Target, a 2'-5' RNA ligase family protein from Marinicaulis: MTGHEGKRFNLFFALFPDQAAPDKIQALAAQLQNAHHLAGKPFVADRFHVSLQNLDRYECVPNEVVDSAGKAAAHLQQDSFDLTLDRAQSFSRGPGGCPLVLLPGDGVEALCEFHRNLGAALKREGLGRFAAFDFTPHLTLLYGDRLVEEHPVSPISWRVTEFSLVLSHVGQTRYDILGQWPLDEGAG

Starting binder, a 126-residue nanobody: QVQLVESGGGLVQPGGSLRLSCAASGSTSSINQNGWYRQAPGKQRELVAHIFPLGIITYADSVKGRFTISRDNAKNTVYLQMNSLKPEDTAVYYCNEYAFRQGSSSGRLYPLSYSWGQGTQVTVSS

The site on the target centered on a stretch running from Y175 to P182, mostly strand. Beside it lay a helical surface carrying V66, D67, G70, K71, A74 and H75, a second helical patch at D46 and R47, and a loop at F16 to D18. The nanobody's CDR2 and nearby framework met the first helical surface and part of the strand, while CDR3 contacted the strand, D46 and the loop. Residues are numbered sequentially along each chain, not by an antibody scheme.

Every structure and outcome here came from computation, not from an assay. Each mutant was built on the working design, the best one so far, and compared with it. All substitutions were in the binder.

## Mutant 1: P53I/Y98N

P53I/Y98N was predicted to destabilize the complex severely. In CDR2, P53 had only grazed target I177, L178 and G179, while in CDR3, Y98 had rested against target Q180, W181 and P182. The mutant could not be placed reliably on the target, so its contacts were unknown. Isoleucine lacks proline's constraint on the backbone, and asparagine offers far less surface than tyrosine. Either change could have mattered.

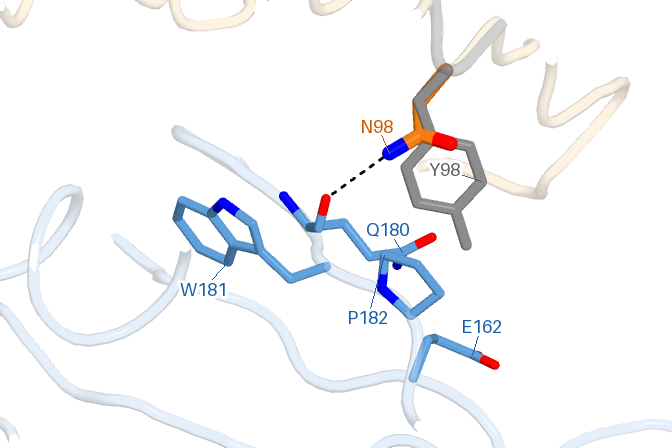
Binder Y98N near target E162, Q180, W181 and P182, with the old side chain in gray, the new one in orange and target residues in blue. These views use one predicted model apiece and draw its polar contacts as dashes; the discussion ignores those that don't recur across predictions.

## Mutant 2: R108M/Y114F

A large drop in affinity was expected for R108M/Y114F, both in CDR3. R108 had leaned on target F16 and hydrogen-bonded to the backbone of target P17, and Y114 had lain against target P182. No dependable binding arrangement emerged for the mutant. Methionine keeps a long chain but has neither arginine's charge nor its hydrogen-bond donors, and phenylalanine drops the tyrosine hydroxyl. The two effects could not be separated.

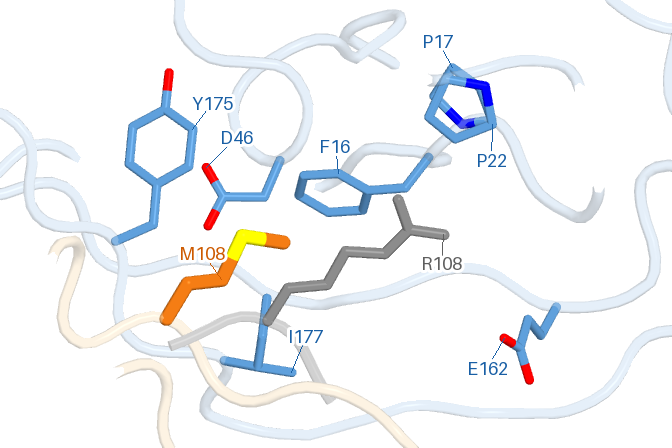
Binder R108M with nearby target residues, including F16, P17 and D46.

## Mutant 3: I57R/L109R

The pair I57R/L109R was predicted to be strongly destabilizing. I57 in CDR2 had barely reached target D67, whereas L109 in CDR3 had made a nonpolar contact with target I177. The mutant's position on the target was uncertain. A charged arginine is a poor partner for isoleucine, which made L109R a plausible cause, though I57R may have contributed.

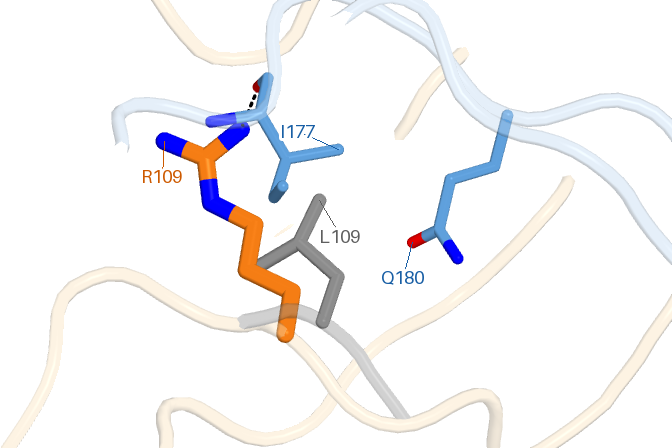
Binder L109R beside target I177 and Q180.

## Mutant 4: S106G/Y110V

With S106G/Y110V in CDR3, predicted affinity fell sharply. S106 had sat against target D46, hydrogen-bonded to it, and formed a backbone-to-backbone hydrogen bond with target Y175. Y110 had only brushed the same aspartate. No trustworthy complex was obtained. Glycine removes the serine hydroxyl and loosens the backbone, while valine might have supported the loop less well than tyrosine.

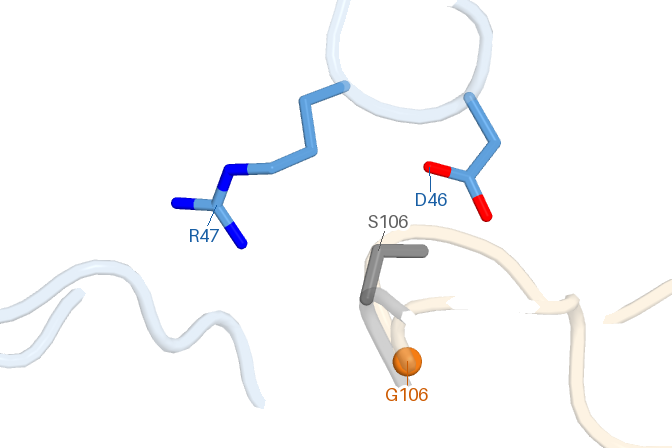
Binder S106G near target D46 and R47.

## Mutant 5: Y98E

On its own, Y98E was predicted to destabilize the complex greatly. The tyrosine ring had covered target Q180, W181 and P182, and with glutamate the binder found no convincing placement. The starting design may have relied on that ring, or tolerated an acid poorly so near target E162. A single substitution identifies the responsible position, but only in the background where it was tested.

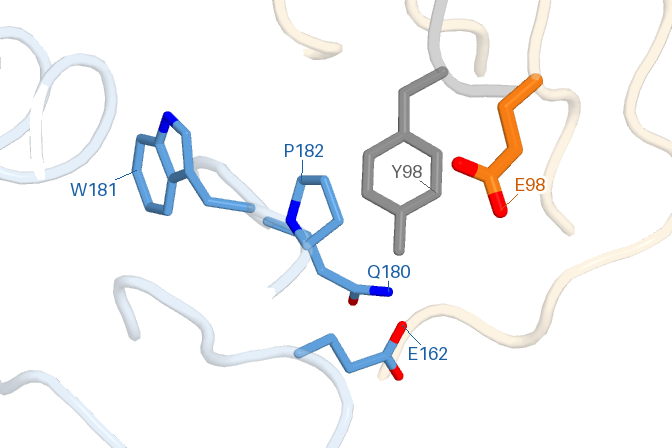
Binder Y98E among target E162, Q180, W181 and P182.

## Mutant 6: P53M/Y98F

P53M/Y98F was expected to reduce affinity substantially. Again the binder could not be positioned with confidence. Phenylalanine preserved the ring that had met target Q180 to P182, so keeping an aromatic residue at binder position 98 was not enough. The missing hydroxyl could have been responsible, as could the loss of the proline beside target I177 to G179. The working design was still the starting sequence.

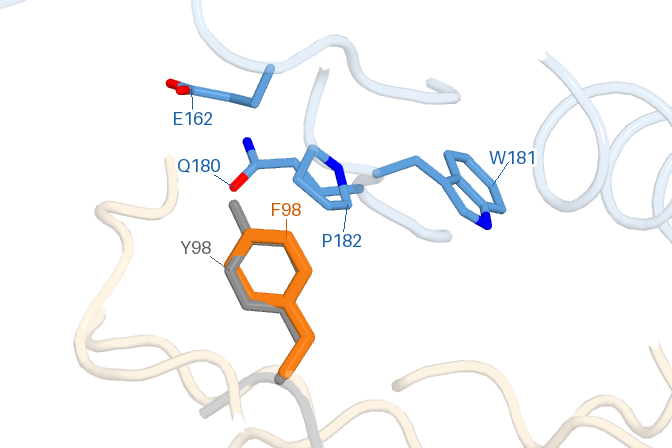
Binder Y98F facing target E162, Q180, W181 and P182.

## Mutant 7: T58I/S105G

T58I/S105G was predicted to stabilize the complex and became the working design. In CDR2, T58 had hydrogen-bonded to target D67 and touched target D67 and K71. Isoleucine gave up the hydrogen bond but extended the packing to target G70. Glycine in a helix leaves an open patch that a larger nonpolar side chain can cover.

In CDR3, S105 had hydrogen-bonded to target D46, and G105 did so through its backbone. Binder S106 gained a backbone hydrogen bond to that aspartate, along with packing against target R47 and Y175. Glycine may have let the loop settle closer, but neither substitution could be credited alone.

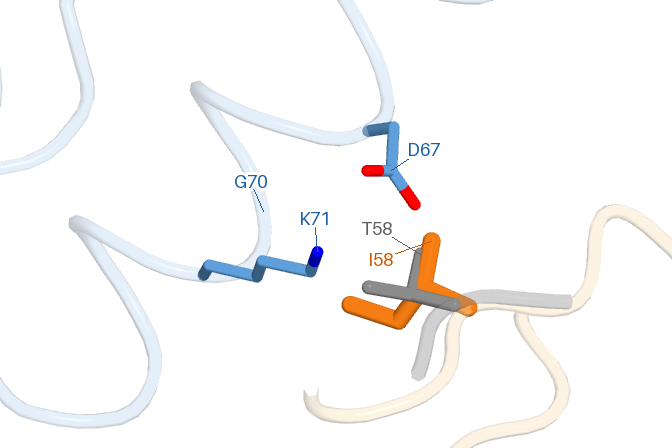
Binder T58I against target D67, G70 and K71.

## Mutant 8: H50L/Y98E

Affinity was expected to rise with H50L/Y98E, and both substitutions were carried forward. Leucine at CDR2 position 50, like histidine, scarcely touched target W181. E98 kept only glancing contact with target Q180, W181 and P182.

The gains appeared elsewhere. Binder R108 formed a salt bridge with target D18, binder L109 made a backbone hydrogen bond to target Q180, and binder L47 packed against target K71. Binder S106 lost its packing on target Y175, and binder R108 eased away from target D46. CDR3 may have shifted into a better fit. Y98E had fared badly in mutant 5, so its effect appeared to depend on context, whether that meant L50, the earlier T58I/S105G or both.

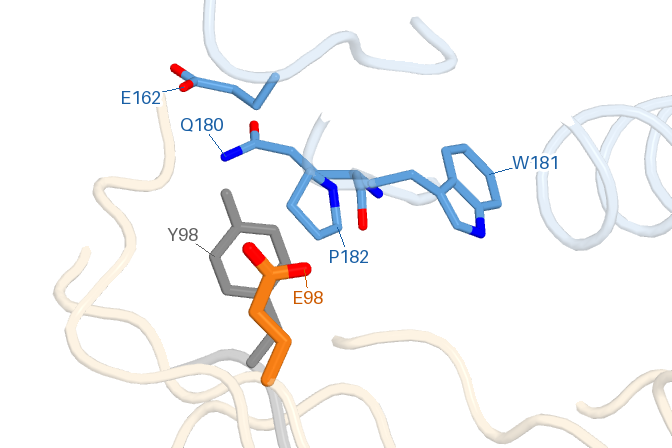
Binder Y98E with target E162, Q180, W181 and P182.

## Mutant 9: I58V/E98Q

I58V/E98Q was predicted to destabilize the complex markedly. The shorter valine still met target D67 and K71 but no longer covered G70, and Q98 only skimmed target Q180. Binder P111 gained contact with that glutamine. However, the binder's R108 salt bridge to target D18, its L109 hydrogen bond to target Q180 and its S106 packing on target D46 all disappeared. Two conservative changes thus undid contacts gained earlier, although their individual shares remained unknown.

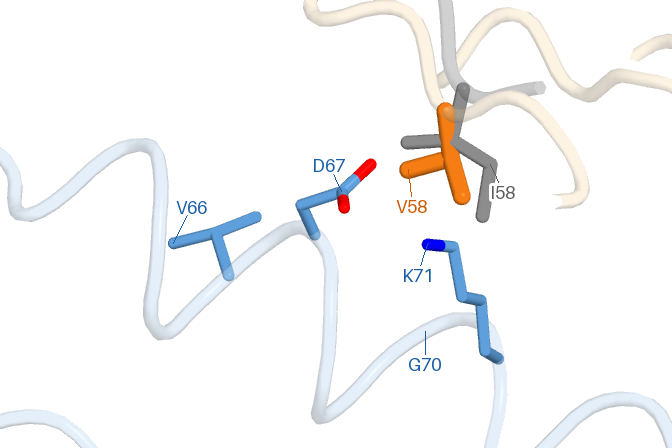
Binder I58V next to target V66, D67, G70 and K71.

## Mutant 10: F52L

F52L, in CDR2, was expected to enhance affinity and joined the working design. Phenylalanine had contacted target V66, L178, G179 and W181, whereas leucine retained only L178 and W181. The contacts alone did not explain the gain. Possibly the smaller, more flexible side chain fitted between helix and strand with less strain.

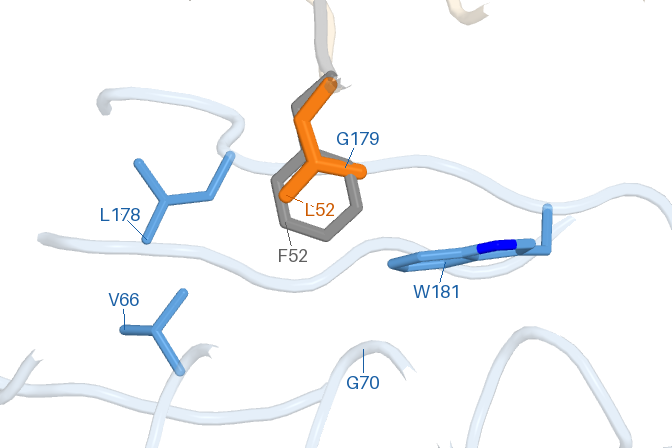
Binder F52L amid target V66, G70, L178, G179 and W181.

## Mutant 11: E98Y/Y114W

Predicted stability was essentially unchanged by E98Y/Y114W, and the working design stayed as it was. The restored Y98 packed against target W181 and P182, which glutamate had barely reached, and W114 lay on target P182 as tyrosine had. Binder S106 gained contact with target R47, while binder L47 lost packing on target H75. Extra aromatic surface brought no net benefit, though opposing effects of the two substitutions could have canceled.

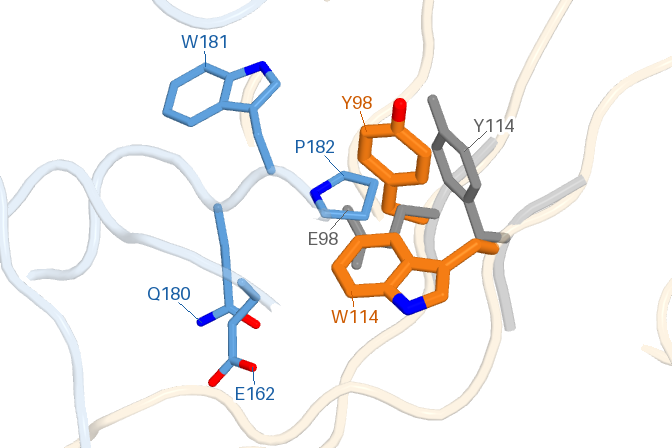
Binder E98Y and Y114W near target E162, Q180, W181 and P182.

## Mutant 12: L54G

A steep loss of affinity was predicted for L54G in CDR2. Leucine had rested against target D176, and glycine made no lasting contact with the target. Binder L50 now packed on target W181, but binder E98 came close to the like charge of target E162. The leucine probably helped seat CDR2 on the strand, and glycine may also have made the loop too flexible. Even a charged target residue can offer useful packing surface.

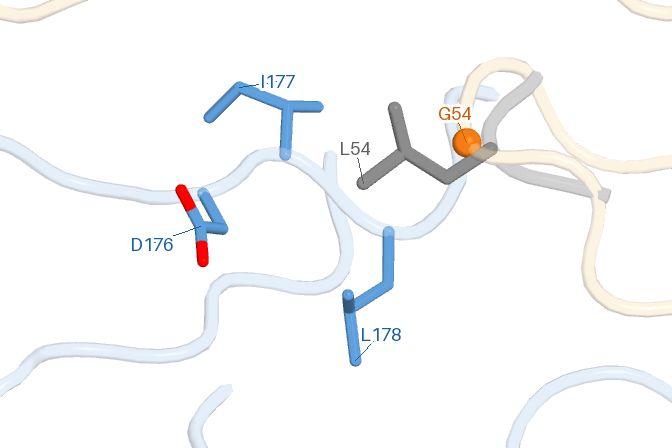
Binder L54G alongside target D176, I177 and L178.

## Mutant 13: L52F/S106T

L52F/S106T was predicted to destabilize the complex. F52 touched target G179 as well as L178 and W181. T106 kept the backbone pairing with target Y175 and packed on target D46 and R47, but lost the serine's hydrogen bonds to D46. Binder Y110 formed a hydrogen bond to that aspartate instead. Threonine's extra methyl may have disturbed the local geometry, yet reversing the favorable F52L could by itself have accounted for the decline.

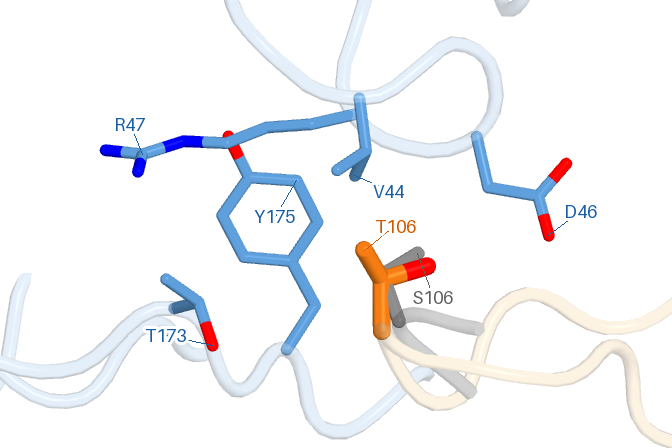
Binder S106T with surrounding target residues, including D46, R47 and Y175.

## Mutant 14: F100M/R108P

The CDR3 pair F100M/R108P was expected to reduce affinity drastically. M100 still lay against target Q180, as phenylalanine had. P108 kept contact with target F16 and D46 but lost both the hydrogen bond to the target P17 backbone and the salt bridge with target D18. Binder S106 also lost part of its hydrogen bonding to target D46, and binder L47 its packing on target K71. These losses pointed toward the proline, which is uncharged and restricts the loop, although F100M was never tested alone.

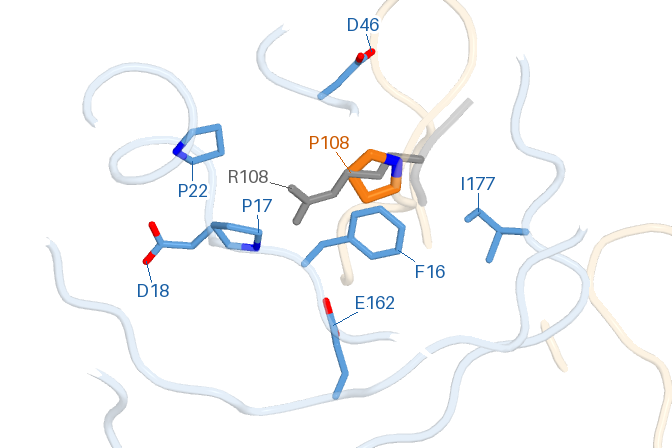
Binder R108P with nearby target residues, including F16, P17, D18 and D46.

## Mutant 15: Y114K

Y114K was predicted to make the complex less stable. Lysine still touched target P182, binder E98 gained contact with that proline, and binder R108 formed a salt bridge with target E162. Binder S106, however, lost hydrogen bonds to target D46. Aromatic rings stack well on proline, and a flexible lysine may have held this end of CDR3 less firmly, with consequences farther along the loop.

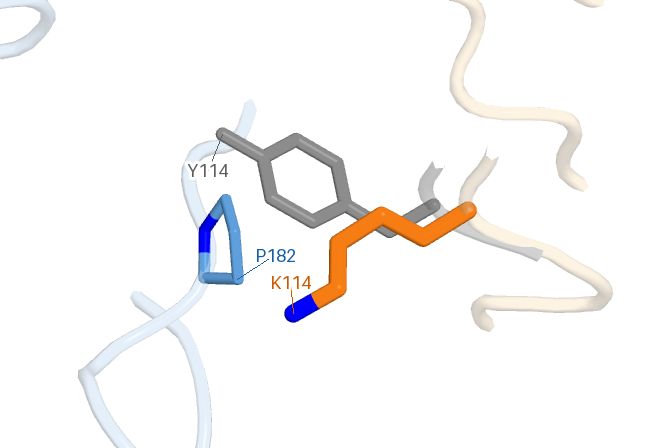
Binder Y114K beside target P182.

## The final design

The best design overall was mutant 10, carrying H50L/F52L/T58I/Y98E/S105G. It was predicted to form a much more stable complex than the starting nanobody, with a confidently modelled interface.

Final sequence: QVQLVESGGGLVQPGGSLRLSCAASGSTSSINQNGWYRQAPGKQRELVALILPLGIIIYADSVKGRFTISRDNAKNTVYLQMNSLKPEDTAVYYCNEEAFRQGSGSGRLYPLSYSWGQGTQVTVSS

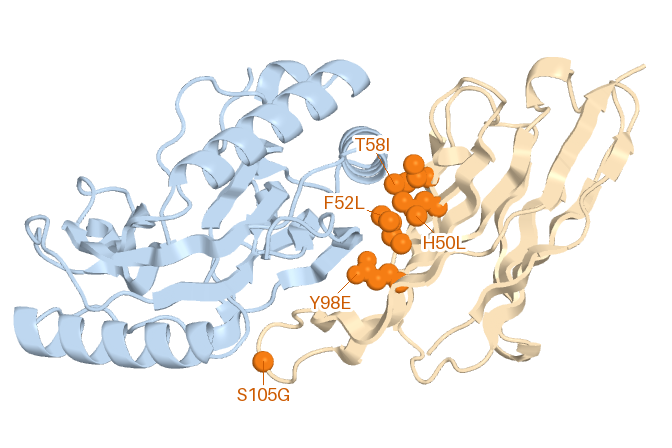
The whole final complex, with the target in pale blue, the binder in pale orange and side chains that differ from the start as orange spheres.

## What the target favored

Along the target strand, the predictions favored nonpolar side chains of suitable size. Single substitutions supported leucine over phenylalanine at binder position 52, against target L178 and W181; leucine over glycine at 54, against target D176; and tyrosine over lysine at 114, against target P182. Binder P53, F100 and L109 also lined this strand, and binder Q33 hydrogen-bonded to the backbone of target Q180.

On the target helix, the favored design covered G70 with binder I58 and held target K71 with binder L47, Y59 and D61, the last through a salt bridge. Target D46 was best served by small residues that could hydrogen-bond to it, binder G105 and S106, and the target's F16 to D18 loop by the long, positively charged binder R108. These preferences rested on paired substitutions or modelled contacts and were less certain. Binder position 98 had no fixed preference, since glutamate was unfavorable in the starting design but belonged to the best one.

The predictions argued against stripping the side chain from binder position 54 or placing lysine at 114. More tentatively, they disfavored replacing binder P53, S106 or R108, shortening binder I58, or setting a charge against target I177. They favored keeping the CDR3 hydrogen bonds and salt bridge intact over simply adding contact surface.